Interviewer: The target is a transcriptional repressor from Anaerolineae: MTSKAVPEVQERLEQWWARLQAQGYRRTLPREAVTRVLAASDRVLEVMEVFQQARAYYPRLGLVTVYRTLDKLTEVGLVQRVHRPDGCGAYVAVPEGHVHLALCSVCGRVYFFKGDDISALMAEVARQSGFRLESHWLQFFGLCPECQQNLQEVP

The starting design is a 66-residue minibinder: NEKEEIEDIVEYAYQEYIDNKEEAKAYIESAKSLSEEQKQKALAMLERAFKEGSFDAGYEYFEELQ

The two are predicted to dock like this:
């Protein structure tokens, strides 16, 4: 079950378009179809999944527009490309700020969290390596609660 | 950039005027952000998109010309 209601997704979409248009990116119906799919999703989506879902909003959507829109969304920091455990690339909307994620390896559901919870680990890595750490980004793989439940129900 | 502007204008013109090629062309011809040379490139891209019935075809044609 998604955690986002339609009004929340629309507000997020308008904020995204304000930022995209400030960068000179024209708002068109096919581009809006792609951005709406990303703004509403709480799981990672591969390009073909984005394409298929966005065609529900704009049936004449072409794959070129999907790639171009995803590239722009990534460029401005609204979307992040992540790798699934099998190495396939996928995309997910990211909240503002410096965040990390946990990815469900079965369904692609994501949970974002802030790095403040890892300061002791960073200090230990710096001590052991001798590096001056300047930044970090964490991605965990695992099973979301729903996929854990589904595995228990399999005969 | 300049290439991106041509692509954006043609995508808009094609999609907004899908049933009226002449209006799509007029939109491009009236574009103040494009030079006359750029308008000719945009019109060529648009023509291919209408001929093949897809913006993707126009885009691929434009990429080949670059």
């Amino acid at each position: 079950m998604t955690s986002k209601a339609v009004p929340e997704v629309q507000e997020r979409l308008e904020q995204w378009w304000a930022r995209l248009q400030a960068q000179g990116y024209r708002r068109t119906l096919p581009r809006e179809a792609v951005t709406r799919v990303l703004a509403a999703s709480d799981r990672v989506l591969e390009v073909m999944e984005v394409f298929q879902q966005a065609r529900a909003y704009y049936p004449r959507l072409g794959l070129v527009t999907v790639y171009r829109t995803l590239d722009k969304l990534t460029e401005v920091g609204l979307v992040q490309r992540v790798h699934r455990p099998d190495g396939c690339g996928a995309y997910v909307a990211v909240p503002e700020g410096h965040v990390h994620l946990a990815l469900c390896s079965v369904c692609g559901r994501v949970y974002f969290f802030k790095g403040d919870d890892i300061s002791a680990l960073m200090a230990e890595v710096a001590r052991q390596s001798g590096f001056r750490l300047e930044s970090h980004w964490l991605q965990f793989f695992g099973l979301c609660p729903e996929c854990q439940q589904n595995l228990q129900e399999v005969p | 950039n300049e290439k991106e502007e041509i692509e954006d204008i043609v995508e808009y013109a094609y999609q907004e005027y899908i049933d009226n090629k002449e209006e799509a062309k007029a939109y491009i011809e009236s574009a103040k952000s494009l030079s006359e040379e750029q308008k000719q490139k945009a019109l060529a891209m648009l023509e291919r998109a209408f001929k093949e019935g897809s913006f993707d075809a126009g885009y691929e044609y434009f990429e080949e010309l670059q």

How does it sit?

Designer: The binder's first helix sets Glu4, Glu5, Glu7, Asp8 and Glu11 against a basic patch formed by target Arg26, Arg31, Arg68 and Lys72. On its fourth helix, Asp56 and Tyr59 meet target Val64. All structures and outcomes here are computed, not measured.

Interviewer: The first trial makes E4K and F55L. Binder Glu4 pairs with target Lys72, and Phe55 grazes target Thr65 and Arg68. What happens to binding?

Designer: It is predicted to weaken, and no reliable pose emerges. Lysine may be repelled by the basic patch.

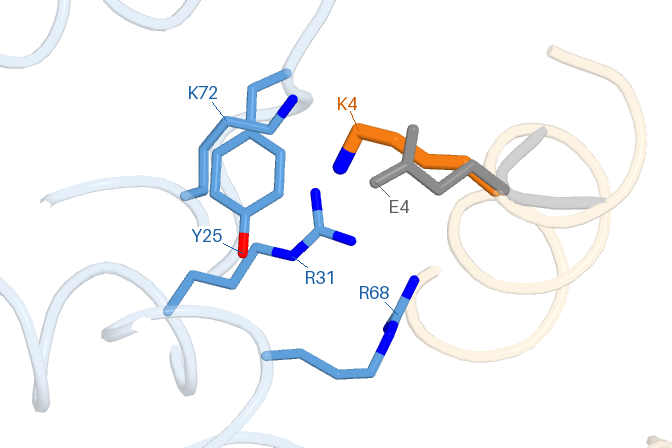
E4K overlaid on the earlier pose, with the old side chain gray, the new orange, and target residues including Arg68 and Lys72 blue. Throughout, dashed lines are the polar contacts of just the one model drawn; the description keeps to bonds found in a majority of the models.

Interviewer: Binder Glu7 forms a salt bridge with target Arg68, and Ile9 rests against target Arg26. Do E7I and I9T make the starting design stickier?

Designer: Yes, stickier in the prediction, so both carry forward. Ile7 lies against target Arg68, perhaps suiting its hydrocarbon stem, while Thr9 has no lasting contact. Binder Glu4 switches to that arginine as Tyr59 leaves it, and Gln15 and Tyr27 gain hydrogen bonds to target Thr65 and Arg26, respectively.

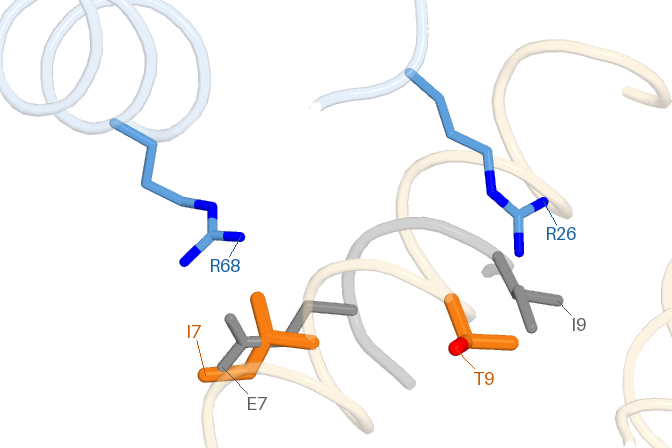
E7I and I9T with target Arg26 and Arg68.

Interviewer: Binder Ile7 now touches target Arg68, and Asp8 pairs with target Arg31 and Arg68. Do I7L and D8E favour complex formation?

Designer: They are predicted to disfavour it. Both preserve chemical character, so shape or reach probably matters.

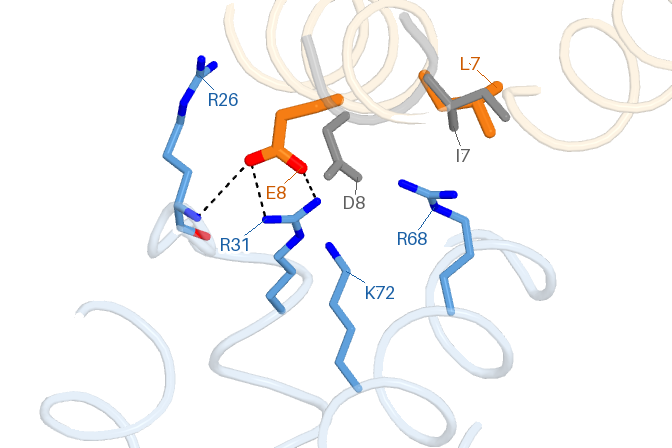
D8E and I7L with target Arg31 and Arg68.

Interviewer: Binder Tyr12 covers target Arg26 and Thr28, while Asp56 hydrogen-bonds to the backbone of target Leu63 and Val64. Is binding better or worse after Y12F and D56Y?

Designer: Far worse, as modelled. A bulky tyrosine probably cannot reproduce aspartate's backbone bonds, though losing Tyr12's hydroxyl could contribute.

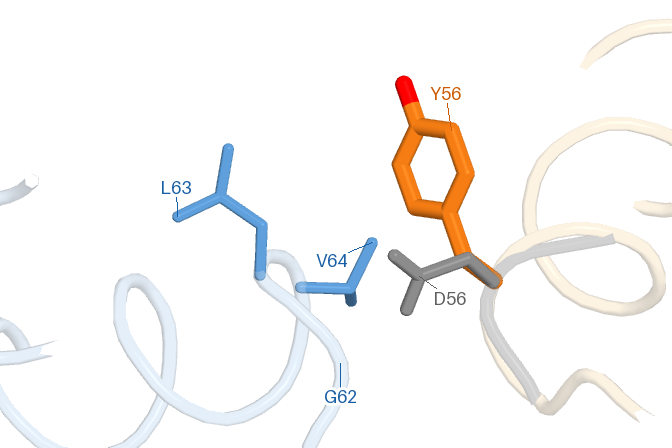
D56Y overlaid near target Gly62, Leu63 and Val64.

Interviewer: Binder Glu11 bonds with target Arg31, Arg68 and Thr65, and the loop residue Ile18 touches target Arg60. Do E11K and I18L weaken binding?

Designer: Yes, the predicted loss is large. A positive charge between two arginines is a likely cause.

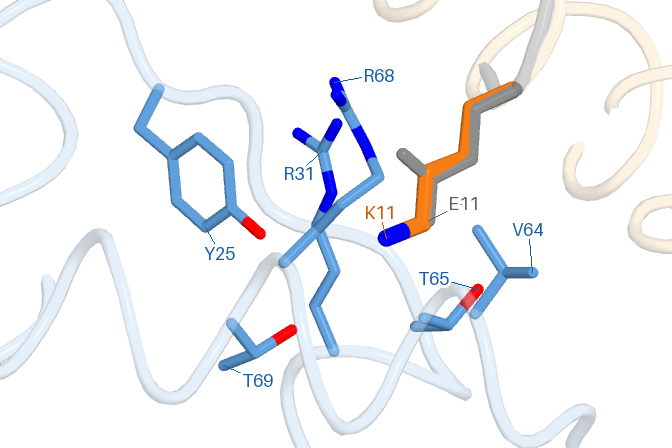
E11K overlaid near target Arg31, Thr65 and Arg68.

Interviewer: Assess whether I7M, E11W, Y12N and Y27F damage binding. The first two replace contacts with target Arg68, the others with target Arg26.

Designer: They do; predicted binding suffers badly. Losing Glu11's salt bridges and Tyr12's ring may loosen both areas.

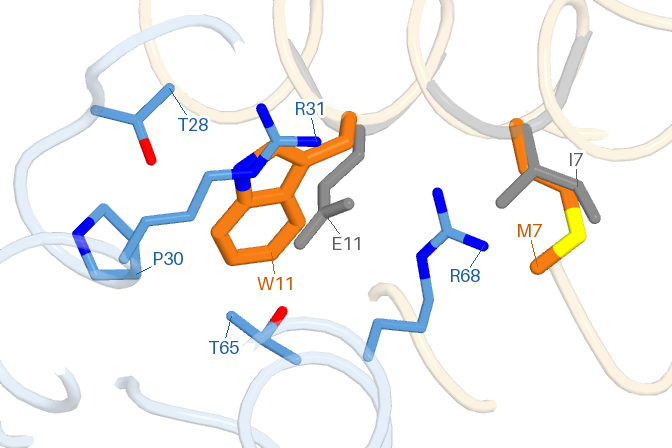
E11W and I7M overlaid near target Arg31 and Arg68.

Interviewer: Binder Glu4 pairs with target Arg68, and Phe55 leans on target Val64. What follows from E4Q and F55I?

Designer: Much weaker predicted binding. One removes a charge and the other an aromatic surface, and either could be responsible.

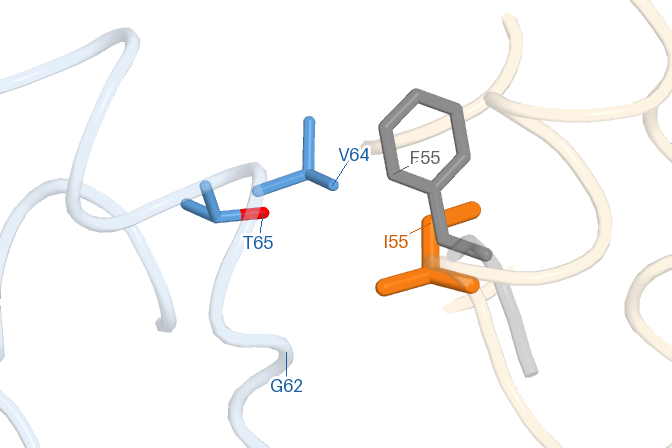
F55I with target Gly62, Val64 and Thr65.

Interviewer: Binder Glu11 and Tyr12 engage target arginines, Gln15 hydrogen-bonds to target Thr28 and Thr65, and Tyr59 touches target Val64. Do E11M, Y12K, Q15E and Y59F make it stickier?

Designer: No, it is modelled as far less sticky. Removing an acid and adding lysine beside arginines plausibly spoils the charge match.

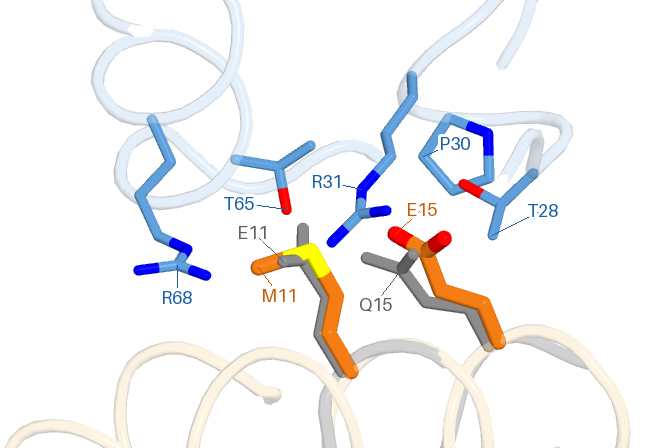
Q15E and E11M overlaid near target Thr28, Arg31 and Thr65.

Interviewer: Y12E, Q15K, Y27F and D56Q replace contacts with target Arg26, both threonines and the Leu63 and Val64 backbone. Is complex formation favoured?

Designer: Strongly disfavoured, by prediction. Glutamine may be too long for the backbone site, but the four changes cannot be separated.

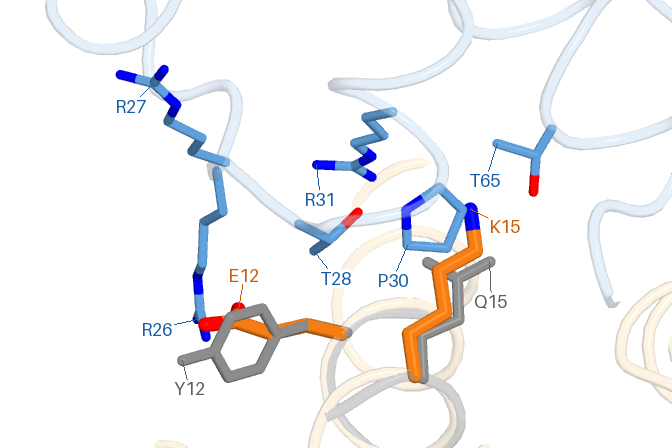
Q15K and Y12E overlaid near target Arg26, Thr28 and Thr65.

Interviewer: Binder Glu4 and Ile7 both meet target Arg68. Would it bind better or worse after E4R and I7R?

Designer: Much worse, the prediction says. The added arginines probably repel the target's own.

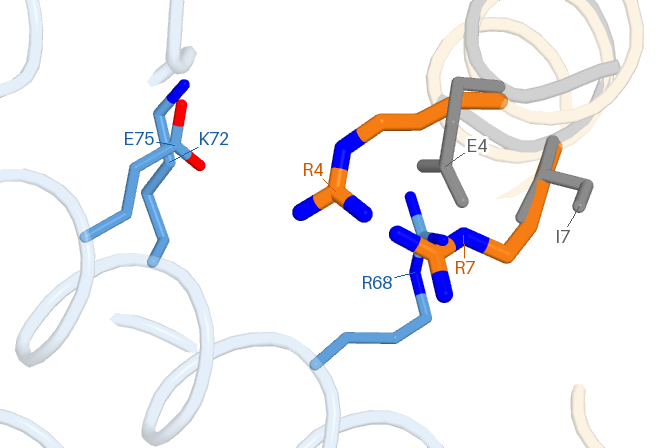
E4R and I7R overlaid near target Arg68 and Lys72.

Interviewer: Binder Glu4, Glu11 and Ile18 contact target arginines, while Glu16 brushes target Thr28 and Leu29. Do E4D, E11K, E16M and I18L weaken binding?

Designer: Yes, a steep drop is computed. E11K again accompanies I18L, so charge reversal remains suspected but unproven.

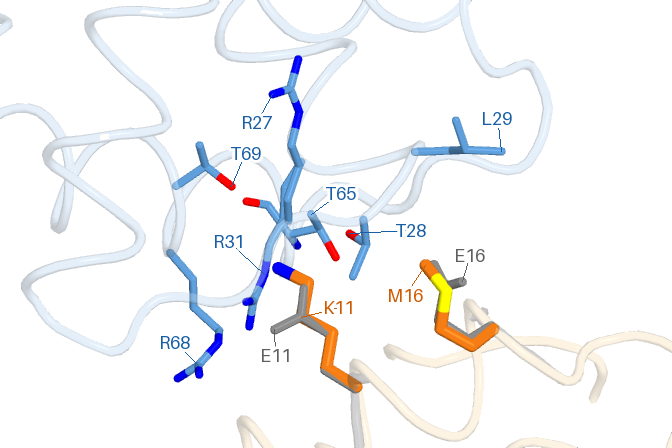
E16M and E11K overlaid near target Thr28, Arg31 and Arg68.

Interviewer: Assess whether T9S, E29R, S33N and E60F damage binding. None of the old residues touches the target consistently.

Designer: They don't; predicted binding improves greatly, making this the best design so far. Phe60 settles against target Val64, Ser9 skims target Arg26, and Arg29 and Asn33 make no lasting contact. Binder Asp8 gains a salt bridge to target Arg26, and Glu11 adds packing against target Arg68. Extra hydrophobic cover for the valine is a plausible reason, though no trial isolates it.

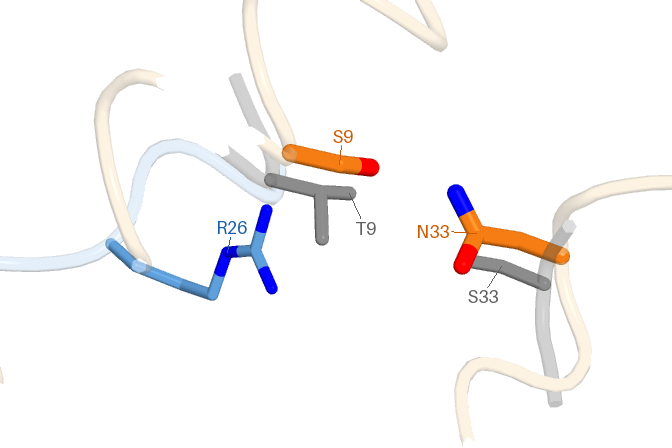
T9S and S33N with target Arg26.

Interviewer: What do I7E, Q38T, E63N and E64L do to that design? Among the old residues, only Ile7 has a steady partner, target Arg68.

Designer: Predicted binding becomes much weaker. Lost packing may contribute, but the starting design accommodates Glu7, so the contacts don't fully explain the drop.

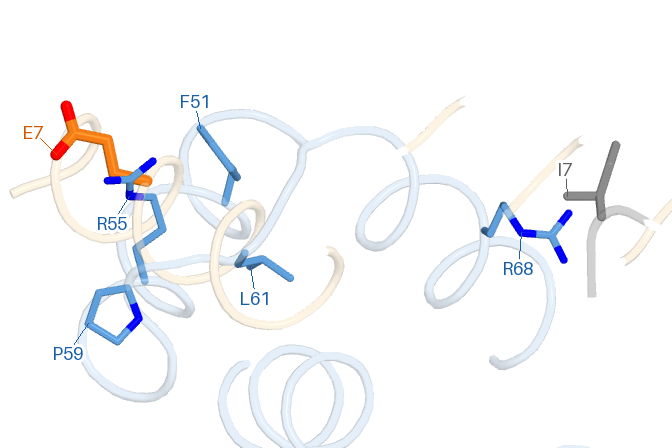
I7E overlaid with target residues including Arg68.

Interviewer: Binder Gln15 meets target Thr28, Pro30 and Thr65, Ile18 meets target Arg60, and Asp56 and Tyr59 meet target Val64. Do Q15Y, I18W, D56I and Y59L make it stickier?

Designer: No, it is expected to be far less sticky. Greasier side chains probably cannot replace the hydrogen bonds of Gln15 and Asp56.

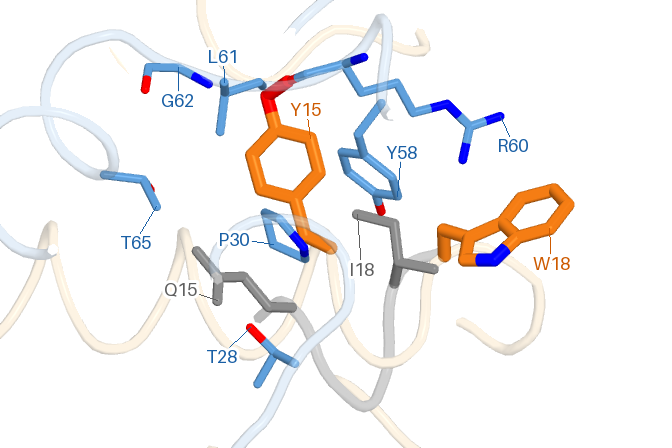
Q15Y and I18W with target Pro30, Arg60 and Thr65.

Interviewer: Tyr27, on the binder's second helix, hydrogen-bonds to target Arg26, while Arg48, on its third, has no steady partner. Do Y27E and R48F favour the complex?

Designer: Yes, it is favoured in the prediction, and both are kept. Glu27 forms a salt bridge with target Arg26, Phe48 makes no regular contact, and Asp8 loses its bridge to target Arg68. The new charge pair may explain the gain.

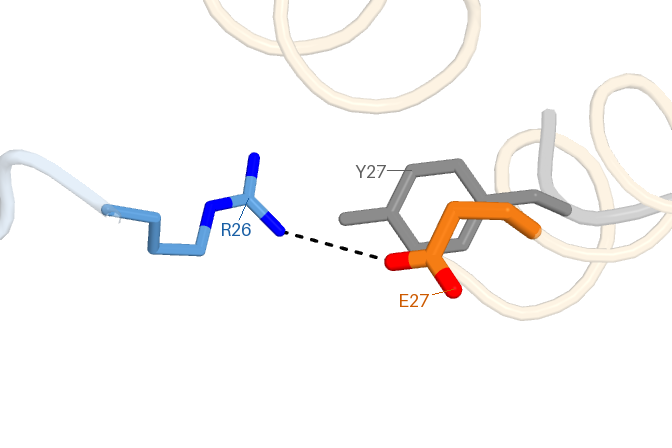
Y27E with target Arg26.

Interviewer: With binder Glu27 paired to target Arg26 and Asp56 holding the target backbone, is binding better or worse after E27W and D56S?

Designer: Far worse, as computed. Tryptophan cannot form the salt bridge, and serine may be a poor partner for that backbone.

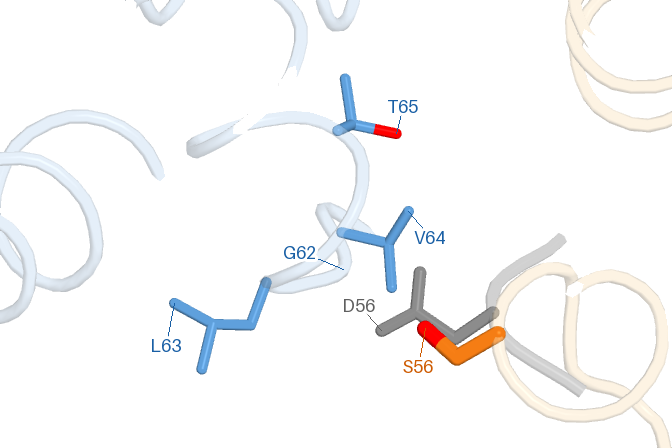
D56S with target Gly62, Leu63 and Val64.

Interviewer: Binder Asp8 bridges target Arg26 and Arg31, and Asp56 sits against target Gly62 and Val64. Do D8W and D56Y weaken binding?

Designer: Yes, severely, by prediction. Large rings likely suit these sites less than small acids do.

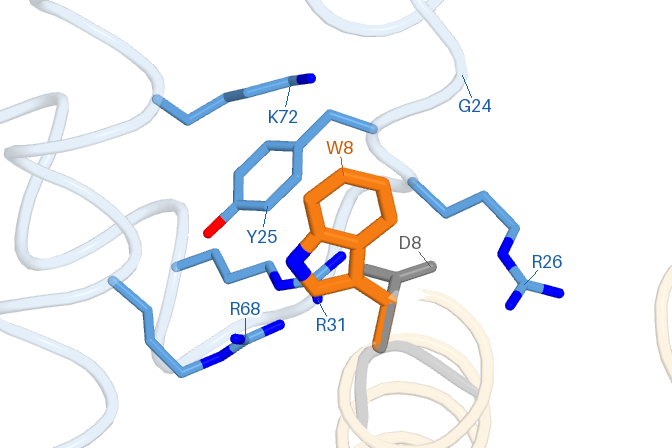
D8W overlaid near target Arg26 and Arg31.

Interviewer: Assess whether E27Y, A42V, D56E and Y59K damage binding. Binder Glu27 pairs with target Arg26, Asp56 and Tyr59 touch target Val64, and Ala42 has no steady contact.

Designer: They do; modelled binding suffers greatly. Glutamate keeps Asp56's charge but may overreach, and losing Tyr59's ring or Glu27's charge could also hurt.

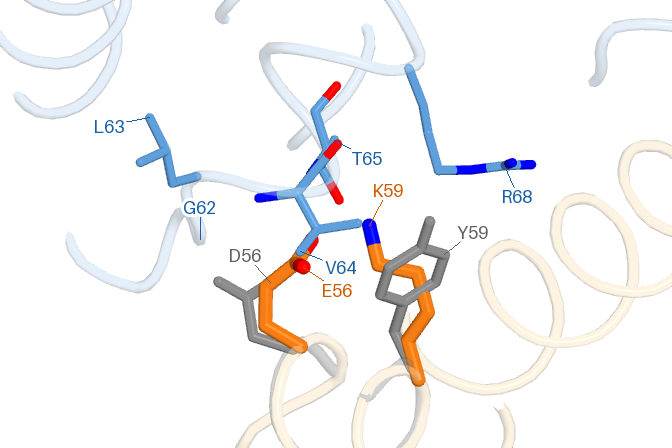
D56E and Y59K overlaid near target Leu63, Val64 and Arg68.

Interviewer: Binder Asp8 pairs with target Arg26 and Arg31, and Phe55 rests on target Val64. What is the consequence of D8L and F55H?

Designer: Much weaker predicted binding. Leucine forfeits the salt bridges, and the more polar histidine probably suits valine less well.

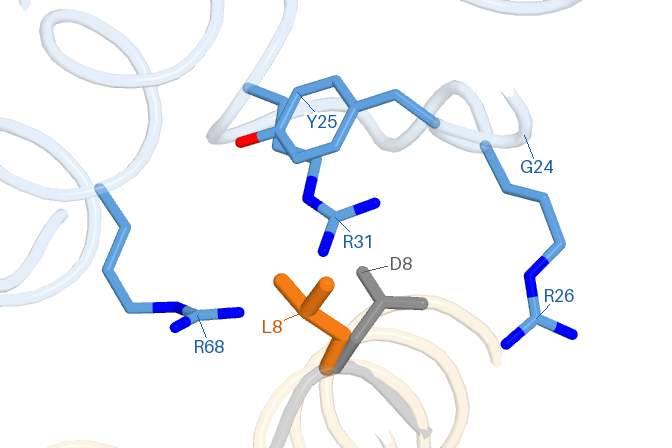
D8L overlaid near target Arg26 and Arg31.

Interviewer: Which design is best overall?

Designer: The one carrying E7I, I9S, Y27E, E29R, S33N, R48F and E60F, which has a confident pose and is predicted to bind far better than the start: NEKEEIIDSVEYAYQEYIDNKEEAKAEIRSAKNLSEEQKQKALAMLEFAFKEGSFDAGYFYFEELQ

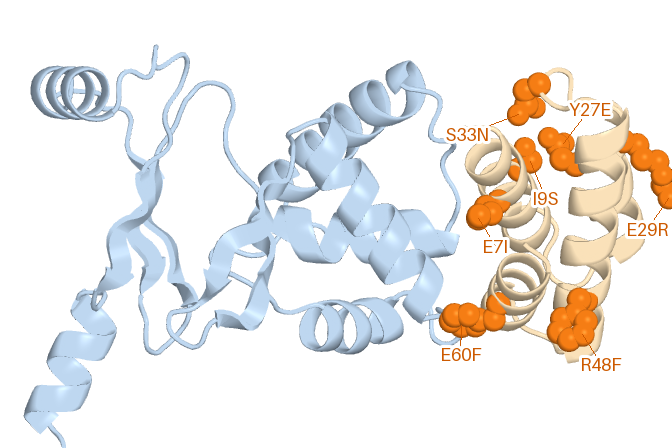
The final complex, with the target pale blue, the binder pale orange and side chains that differ from the start as orange spheres.

Interviewer: What does this target want from a binder?

Designer: The predictions favour acids facing its arginines: binder Glu4, Asp8, Glu11 and Glu27 around target Arg26, Arg31 and Arg68, and Asp19 beside target Arg60. Binder Ile7, Tyr12 and Ile18 add packing against arginines, while Gln15 supplies an amide for target Thr28 and Thr65. Around target Val64, they favour the binder's aromatic Phe55, Tyr59 and Phe60, with a short Asp56 bonding to the backbone.

They disfavour variants that put positive charge against the basic patch, remove the acids at binder positions 8 and 11, or replace Asp56. Because changes come in groups and none of the losing variants has a dependable pose, these individual preferences remain inferences.